A review of minibinder substitutions against Rpl7ae

The target is Rpl7ae from Enterocytozoonidae.

Target sequence: MEQREILSEKKSAVLFKLIGEYHNSKNIKKGINETIKAIKDGSALCVVLANDSVPMCLTDSITLLCEQQGTSYVYVQSKDSLGKACKLPLDTISVAIVEKKNEDNTRLNKDFSEFL

Starting binder sequence: NKLRKLSSPKRIEFFIPIFDLAEAIAESNNEALEKLYLKLLKAIREADSKTVEKYMSEFKKFLYRNGGLSEKERRNYQEIFEILLKIVKEFENQ

Folding the sequences together gives this model.
């Protein structure tokens, strides 16, 4: 099995700040089912996955979808930290950062081109 | 690096049913079954149709034993596996 590339602590902190902002602007989808929908309909700019998710089969299946759709994905170390970044009371194993077709996505795309 | 839409939307629809299997495995709390699933995913990514077929056969034996699944559920999983194997063979030939 190939090793996952986990974002450094520095990059993760930047990403978590962006996720907080995107939560406020409603540019994130939280959880497995919403992530799948965002990949399927092409609105997902990036999918954020927790490396400590158990069982691994769910996140590995999501990366298969990402690879097929051409959607970027990154791993962060902890589902607890990812849940906190999304302002959730519980941990989460996946979050999708999404474009909105009816809105200006210029800032969102600029932030992510630099981050990626 | 252009990371979106490397494959057609029709192709992604064929991979959606694999989540029904992944969810069932997660609910089972069966470590051996989870390891088997991860091996299946690896073989799918590598477009290794012989290995995919091997692990699908092992999954069928596990999922179909004891009559734990209805006839309709068994047919549904059989259709999912046939579609996945066809897709892997197409990738393998590229």
């Amino acid at each position: 099995m190939e090793q996952r590339e986990i974002l450094s602590e520095k990059k993760s902190a930047v990403l978590f700040k962006l996720i907080g902002e995107y939560h406020n602007s409603k540019n994130i989808k939280k959880g497995i089912n919403e992530t799948i929908k965002a990949i399927k309909d092409g609105s997902a700019l990036c999918v954020v996955l927790a490396n400590d998710s158990v069982p691994m089969c769910l996140t590995d299946s999501i990366t298969l979808l990402c690879e097929q759709q051409g959607t970027s994905y990154v791993y962060v170390q902890s589902k607890d930290s990812l849940g906190k970044a999304c302002k959730l009371p519980l941990d989460t194993i996946s979050v999708a950062i999404v474009e909105k077709k009816n809105e200006d996505n210029t800032r969102l795309n600029k932030d992510f081109s630099e981050f990626l | 690096n252009k990371l979106r839409k490397l494959s057609s939307p029709k192709r992604i629809e064929f991979f959606i049913p694999i989540f029904d299997l992944a969810e069932a495995i997660a609910e089972s709390n069966n470590e051996a079954l989870e390891k088997l699933y991860l091996k299946l995913l690896k073989a799918i990514r590598e477009a290794d149709s012989k290995t995919v077929e091997k692990y699908m056969s092992e999954f069928k034996k596990f999922l179909y034993r004891n009559g734990g699944l209805s006839e309709k559920e068994r047919r549904n999983y059989q259709e999912i596996f046939e579609i996945l194997l066809k897709i892997v063979k197409e990738f393998e030939n590229q």

All structures and binding outcomes described here are computed predictions, not measurements.

The first variant carries the binder substitutions Leu6Met and Pro9His, and it ranks about level with the starting design. Leu6, in a loop, only grazes target Gln68, and Pro9, in helix 1, only grazes target Gln69. Neither replacement keeps a steady contact, which suggests that these light touches contribute little. The starting sequence remains the working design.

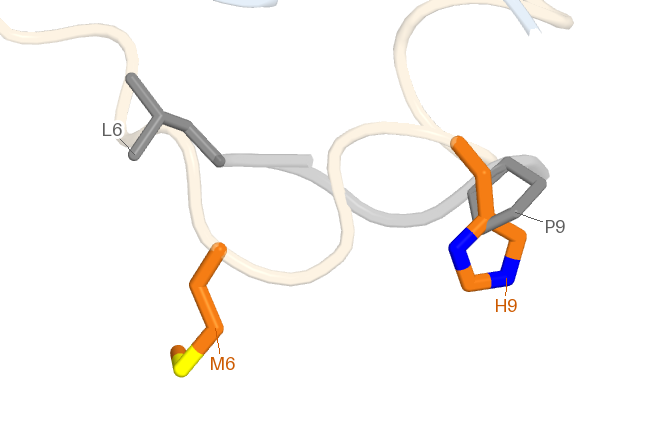
Leu6Met and Pro9His, with the old binder laid onto the new pose and no target residue near enough to draw; close-ups show old side chains in gray, new ones in orange and target residues in blue. Each close-up shows one of several predicted models, with close polar atoms joined by dashes; the description keeps to bonds found in a majority of the models.

Phe15Asn with Leu41Gln is predicted to be severely damaging. Phe15 in helix 1 had packed against target Leu64 and Gln68, and Leu41 in helix 2 against target Asp60. The variant cannot be placed reliably on the target, so its contacts are unknown. Polar amides may be poor replacements for these nonpolar surfaces, though either change could be responsible.

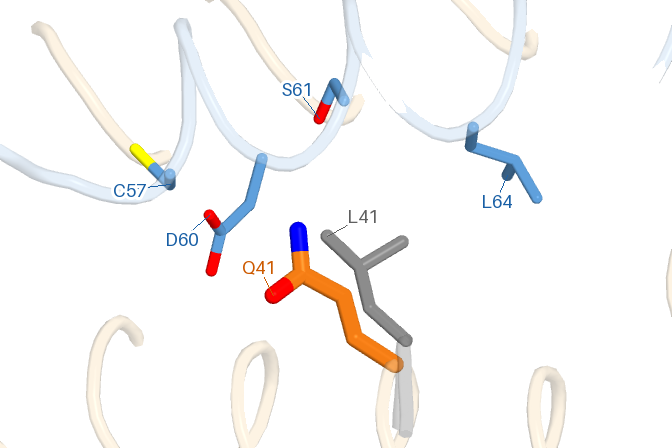
Leu41Gln laid onto the earlier pose, with target Cys57, Asp60, Ser61 and Leu64.

Combining Ser7His and Ala22Phe ranks far lower than the working design. Ser7 is a loop residue with no steady target contact, while Ala22 in helix 1 sits just within reach of target Cys57, Leu58 and Ser61. No dependable binding arrangement emerges. A phenyl ring may not fit where a methyl group sat, but the histidine's effect cannot be separated out.

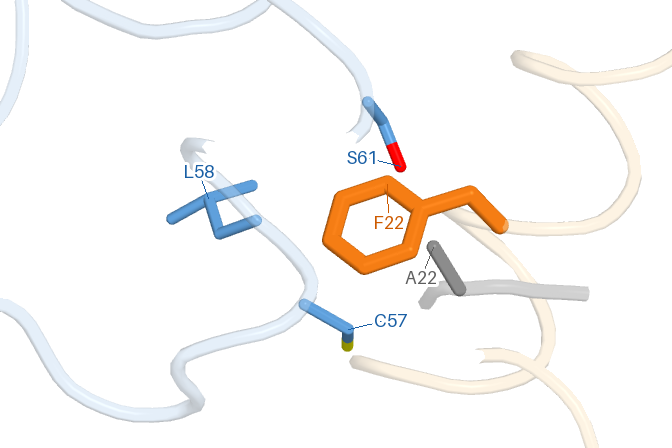
Ala22Phe with target Cys57, Leu58 and Ser61.

Ile12Ser and Ile16Phe, both in helix 1, together come out behind in the prediction. Ile12 had rested against target Ile39, Leu65 and Gln69, whereas the small, polar serine only brushes Gln69. Phe16 leans on target Lys40 in place of Leu65. Both positions thus give up target Leu65, and poorer coverage of that hydrophobic side chain is a plausible cause.

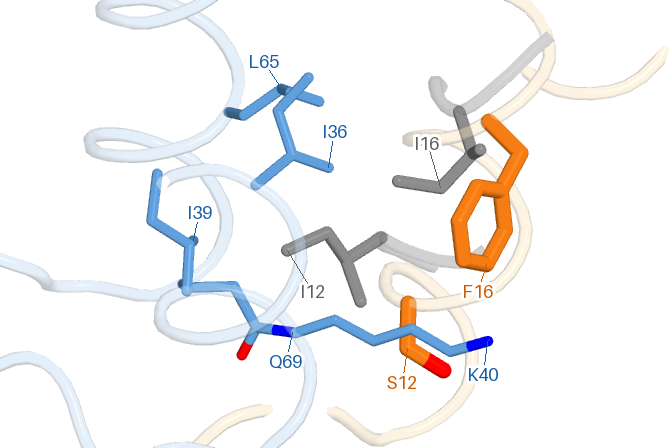
Ile12Ser and Ile16Phe with target Ile36, Ile39, Lys40, Leu65 and Gln69.

Pro9Thr on its own is computed to be unfavorable. The variant's position on the target is uncertain, and proline's faint contact with target Gln69 does not explain the loss. Since histidine was tolerated here alongside Leu6Met, proline itself does not seem to be required.

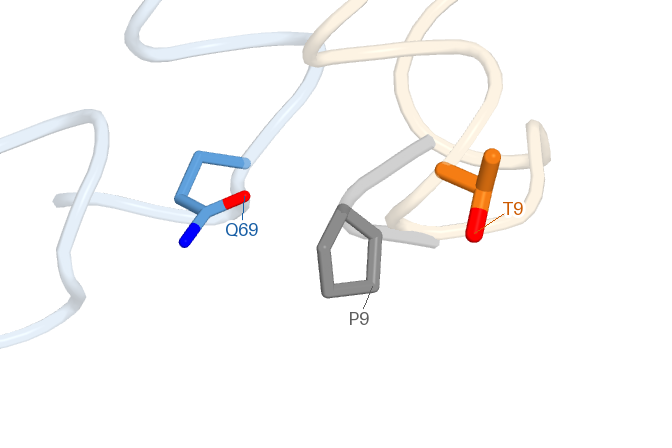
Pro9Thr laid onto the earlier pose, with target Gln69.

The pairing of Phe15Leu and Glu23Phe in helix 1 is predicted to stabilize the complex, and it becomes the working design. Leu15 keeps the contact with target Gln68 but no longer packs against Leu64, and binder Ile12 loses target Ile39. Where Glu23 had hardly reached target Leu58, Phe23 lies against both Leu58 and Ile32. An aromatic ring should suit those aliphatic side chains better than a carboxylate does, although the gain belongs to the pair.

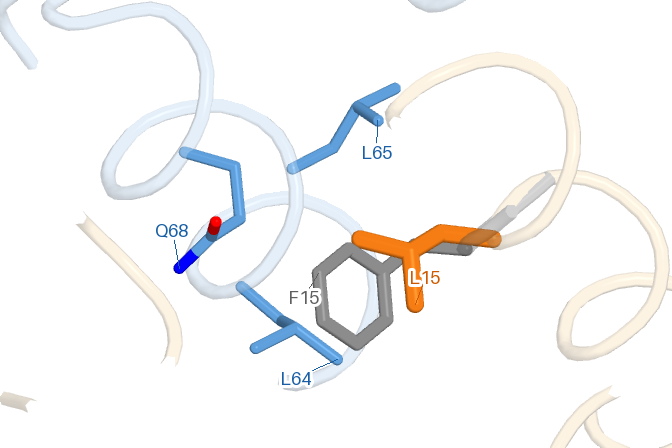
Phe15Leu with target Leu64, Leu65 and Gln68.

With Ile18Phe, the design ranks lower. Ile18 in helix 1 makes only glancing contact with target Leu64, and the larger phenylalanine makes no steady contact at all. So small a change at the interface hardly explains the result; the ring may instead disturb the binder's own packing.

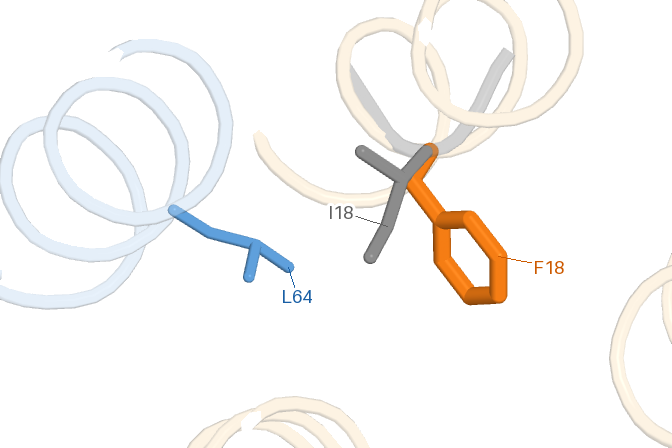
Ile18Phe with target Leu64.

Leu3His together with Ala22Phe is predicted to destabilize the complex severely. In the working design, loop residue Leu3 packs against target Gln68 and hydrogen-bonds to it through its own backbone. The variant yields no trustworthy model of the complex. Ala22Phe has now fared very badly with different partners, which strengthens the suspicion of crowding near target Cys57, Leu58 and Ser61.

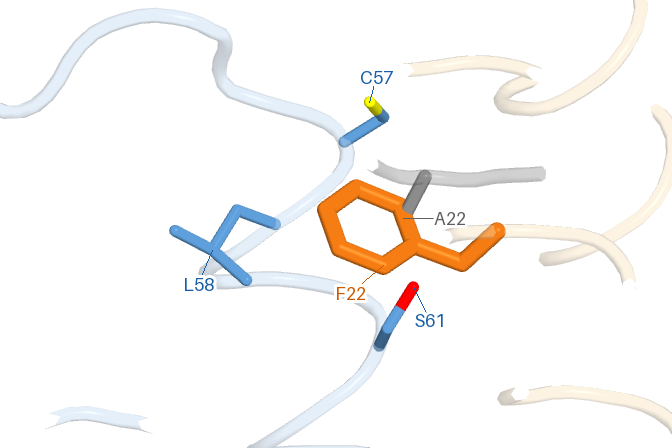
Ala22Phe with target Cys57, Leu58 and Ser61.

The loop substitutions Leu3Ala and Leu6Met are predicted to be tolerated, with no real gain, and are not carried forward. Both positions lose touch with target Gln68, and binder Asn1 loses a hydrogen bond to target Glu67. Meanwhile binder Arg11 hydrogen-bonds to Gln68 and binder Phe91 packs against it, perhaps compensating. This edge of the interface appears able to trade one set of contacts for another.

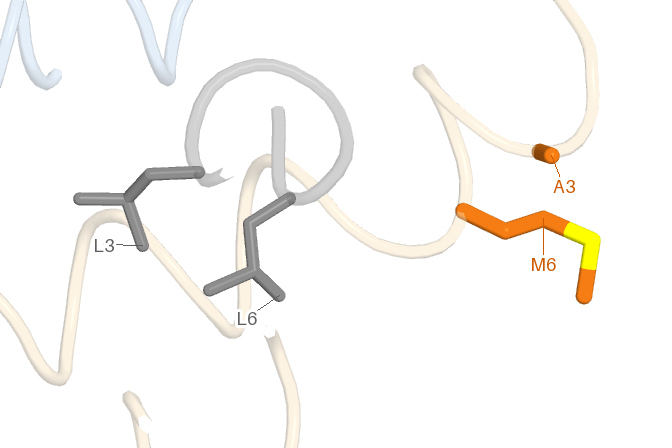
Leu3Ala and Leu6Met, with the old binder laid onto the new pose and no target residue near enough to draw.

A variant with Ile16Phe and Phe19Gln is computed to be unfavorable. This time Phe16 retains target Leu65 and adds Ile36 and Lys40. Phe19 in helix 1, however, had spanned target Ile36, Ser61, Ile62 and Leu65. Glutamine keeps Ile36 and hydrogen-bonds to Ser61 but leaves Ile62 and Leu65. The polar bond, and new packing from binder Glu34 and Leu41, apparently fail to repay the lost hydrophobic contact, though Phe16 may share the blame.

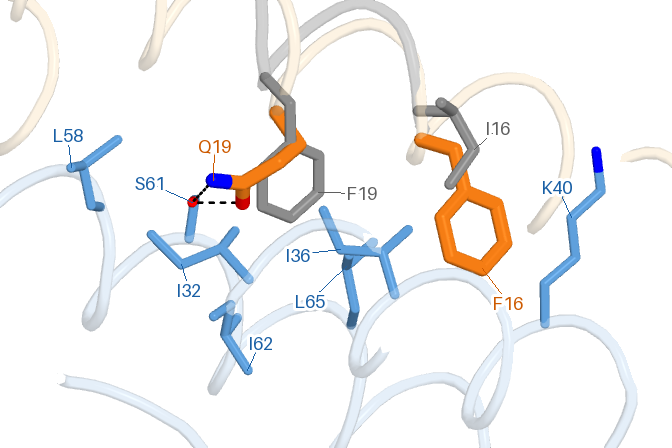
Phe19Gln and Ile16Phe with target Ile32, Ile36, Lys40, Leu58, Ser61, Ile62 and Leu65.

Ser7Thr is computed to be neutral, and the working design keeps serine. Either small hydroxyl side chain just skims target Gln68 from the loop. The hydrogen bond between binder Asn1 and target Glu67 again disappears at no evident cost, so it is probably dispensable.

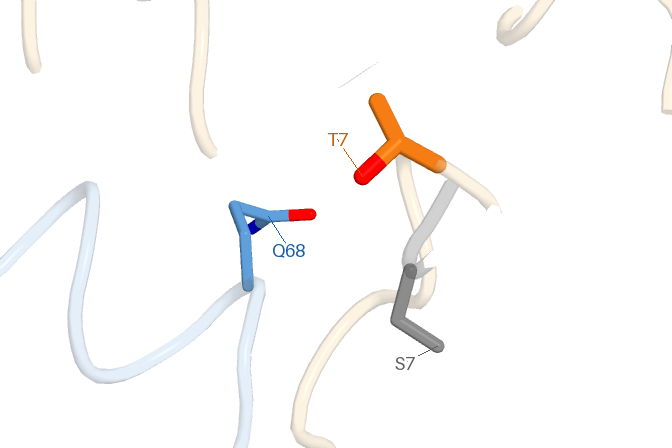
Ser7Thr with target Gln68.

Phe23Leu comes out behind in the prediction. Leucine still packs against target Leu58 but does not reach Ile32. As a single substitution, this isolates the value of phenylalanine over leucine here: hydrophobicity alone seems insufficient, and the ring probably helps by bridging both target residues.

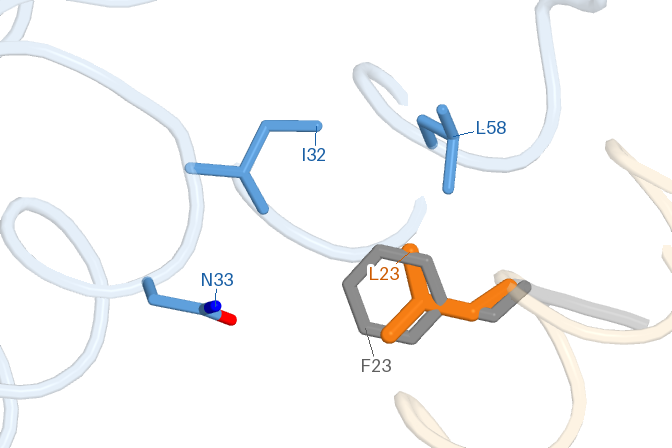
Phe23Leu with target Ile32, Asn33 and Leu58.

Ala22Asn plus Tyr37Ala is computed to be strongly unfavorable. Tyr37 in helix 2 had laid its ring against target Cys57 and hydrogen-bonded to Ser61, and an alanine side chain can reproduce neither interaction. Asparagine also adds bulk and polarity beside the same target residues. The variant has no well-defined placement, and either substitution could account for the drop.

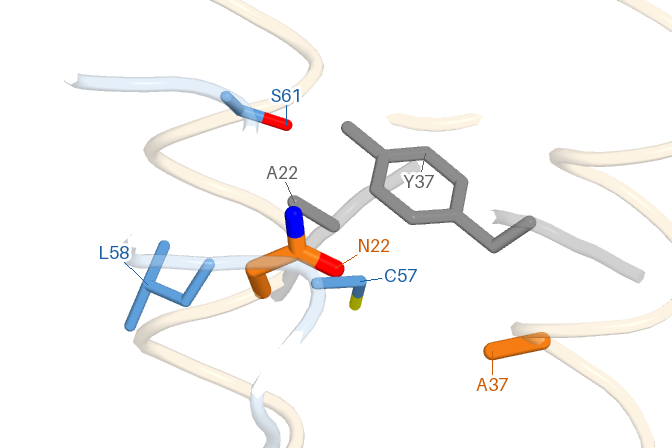
Ala22Asn and Tyr37Ala with target Cys57, Leu58 and Ser61.

Ile12Met combined with Phe19Gln ranks lower. Met12 holds target Leu65 and exchanges Gln69 for Lys40. Gln19 again hydrogen-bonds to target Ser61 while giving up Ile62 and Leu65. Binder Leu15 and Phe23 gain some packing, but binder Ile16 loses target Leu65 and binder Tyr37 loses its bond to Ser61. The repeated setback with Gln19 points to a preference for a large nonpolar residue there, without isolating it.

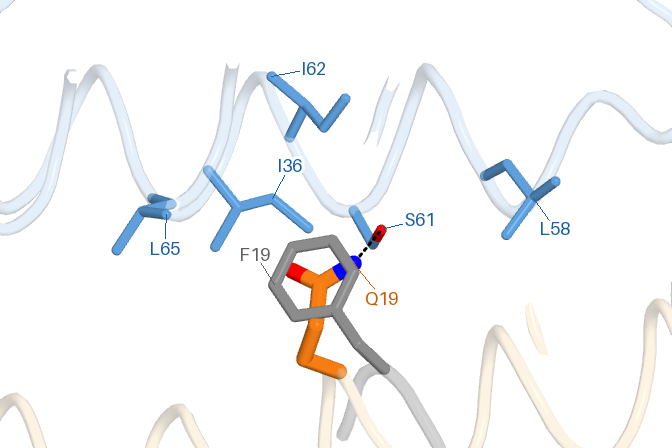
Phe19Gln with target Ile36, Leu58, Ser61, Ile62 and Leu65.

The prediction puts Ala22Ser with Phe23Trp far behind the working design. The variant finds no convincing fit, so no new contacts can be assigned. Tryptophan may be too large for the spot against target Ile32 and Leu58, or even a hydroxyl may be unwelcome at binder position 22. Every replacement of Ala22 so far has accompanied a large loss, always with a second substitution.

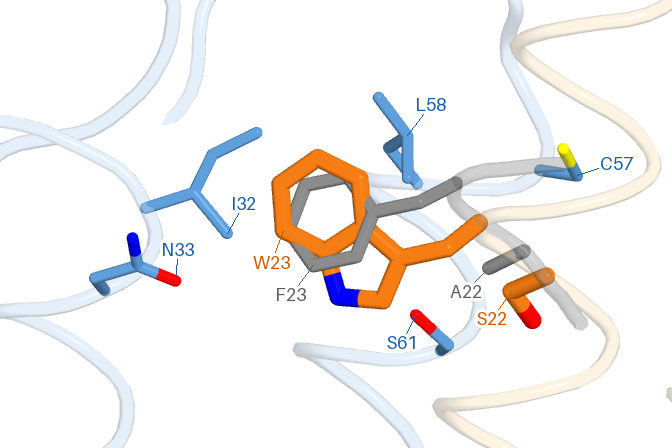
Phe23Trp and Ala22Ser with target Ile32, Asn33, Cys57, Leu58 and Ser61.

In helix 2, Leu41Glu and Lys42Asn are together predicted to be highly damaging. Lys42 has no steady target contact, but Leu41 lies against target Asp60, where a glutamate would bring like charges together. The modelled arrangement is too uncertain to confirm this. Because the variant with uncharged Gln41 also fared very poorly, loss of the nonpolar leucine is the more general explanation.

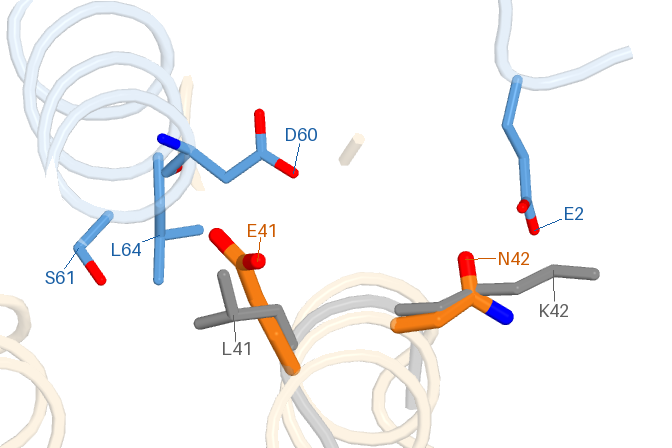
Leu41Glu and Lys42Asn laid onto the earlier pose, with target Glu2, Asp60, Ser61 and Leu64.

Leu3Tyr with Phe91Met is predicted to be advantageous, and both enter the working design. Tyr3 gives up leucine's packing and backbone hydrogen bond with target Gln68, and binder Asn1 loses its bond to target Glu67. Met91 in helix 4 only grazes Gln68, as Phe91 did just before. The contacts do not explain the gain, and neither substitution can be credited alone.

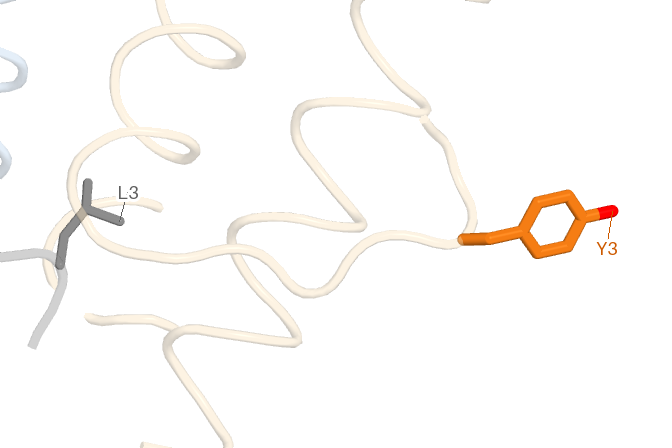
Leu3Tyr, with the old binder laid onto the new pose and no target residue near enough to draw.

Tyr3Val ranks higher than that design and replaces it as the working design. Valine only brushes target Glu67 and Gln68, where tyrosine had no steady contact, but its neighbors engage. The backbones of binder Arg4 and Leu6 hydrogen-bond to target Gln68, and binder Lys5 bonds to the backbone of target Glu67. The compact side chain may let the loop settle along the target helix. That appears to outweigh the loss of binder Glu34's bond to the target Cys57 backbone and of binder Leu38's packing against target Met56.

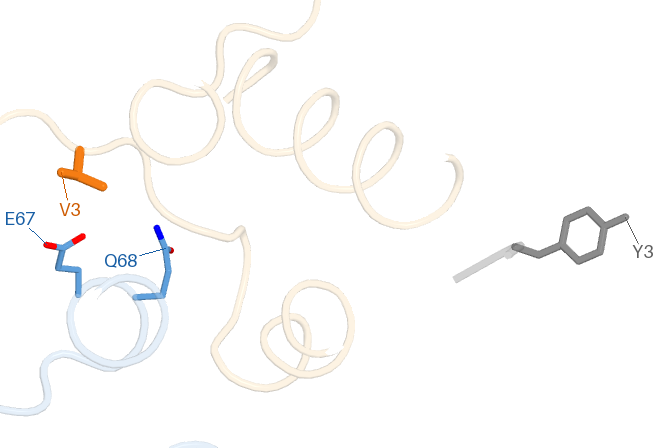
Tyr3Val, with the old binder laid onto the new pose, beside target Glu67 and Gln68.

Arg4Gln and Lys42Arg together are predicted to destabilize the complex. Gln4 makes no steady contact, and binder Lys5 and Leu6 also release target Glu67 and Gln68. Arg42 gains only a faint touch on target Met1. The contacts of binder Glu34 and Leu38 return and binder Ile12 reaches target Gln68, so the detached loop is the likeliest cost. Arg4 had bonded through its backbone, so any role for its side chain is probably indirect.

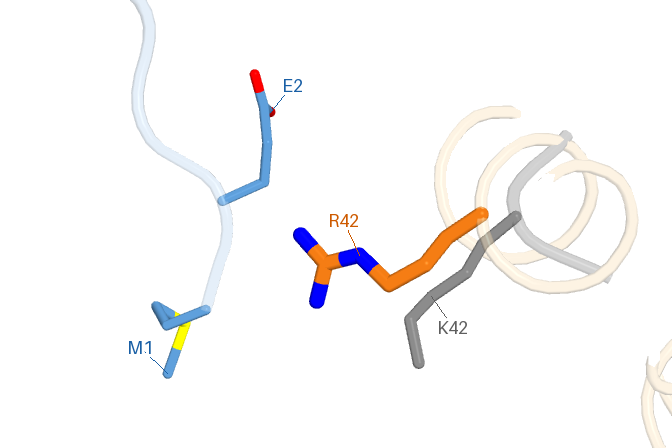
Lys42Arg with target Met1 and Glu2.

The best design overall is the one produced by Tyr3Val. It differs from the start by Leu3Val, Phe15Leu, Glu23Phe and Phe91Met, ranks far higher in the prediction, and has a confidently modelled interface.

Final binder sequence: NKVRKLSSPKRIEFLIPIFDLAFAIAESNNEALEKLYLKLLKAIREADSKTVEKYMSEFKKFLYRNGGLSEKERRNYQEIFEILLKIVKEMENQ

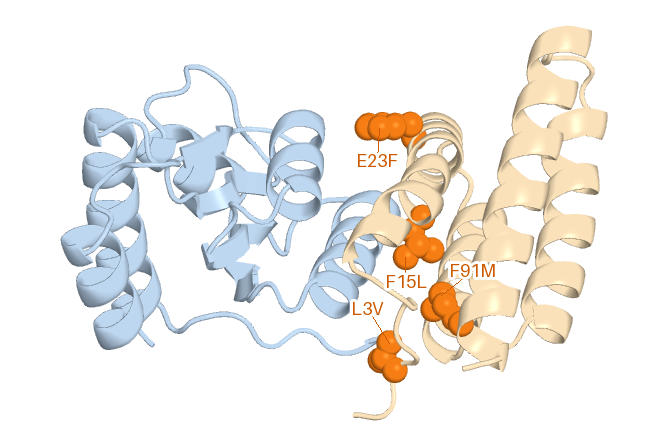
The final complex, with the target pale blue, the binder pale orange and side chains that differ from the start as orange spheres.

Against this target, the predictions favor a nonpolar face on binder helix 1. Ile12 and Ile16 cover target Leu65 and the stem of Lys40, Leu15 meets Leu64, and Phe19 spans Ile36, Ser61, Ile62 and Leu65. At binder position 23, phenylalanine bridges target Ile32 and Leu58 and is preferred to leucine. Alanine is the safest choice at binder position 22, although its replacements were never tested alone.

On helix 2, the predictions favor keeping Tyr37 for ring packing and a hydrogen bond at target Cys57 and Ser61, and a nonpolar Leu41 against target Asp60, Ser61 and Leu64. Binder Glu13 and Arg45 form modelled salt bridges with target Lys40 and Glu67 respectively, but neither was varied. In the N-terminal loop, valine is favored over tyrosine at position 3, with binder residues 4 to 6 hydrogen-bonding to target Glu67 and Gln68.

The changes to avoid on their own are Pro9Thr, Ile18Phe and Phe23Leu. On the weaker evidence of paired substitutions, the predictions also discourage polar residues at binder positions 12, 15, 19 and 41, phenylalanine at 16, anything larger than alanine at 22, tryptophan at 23, alanine at 37 and glutamine at 4.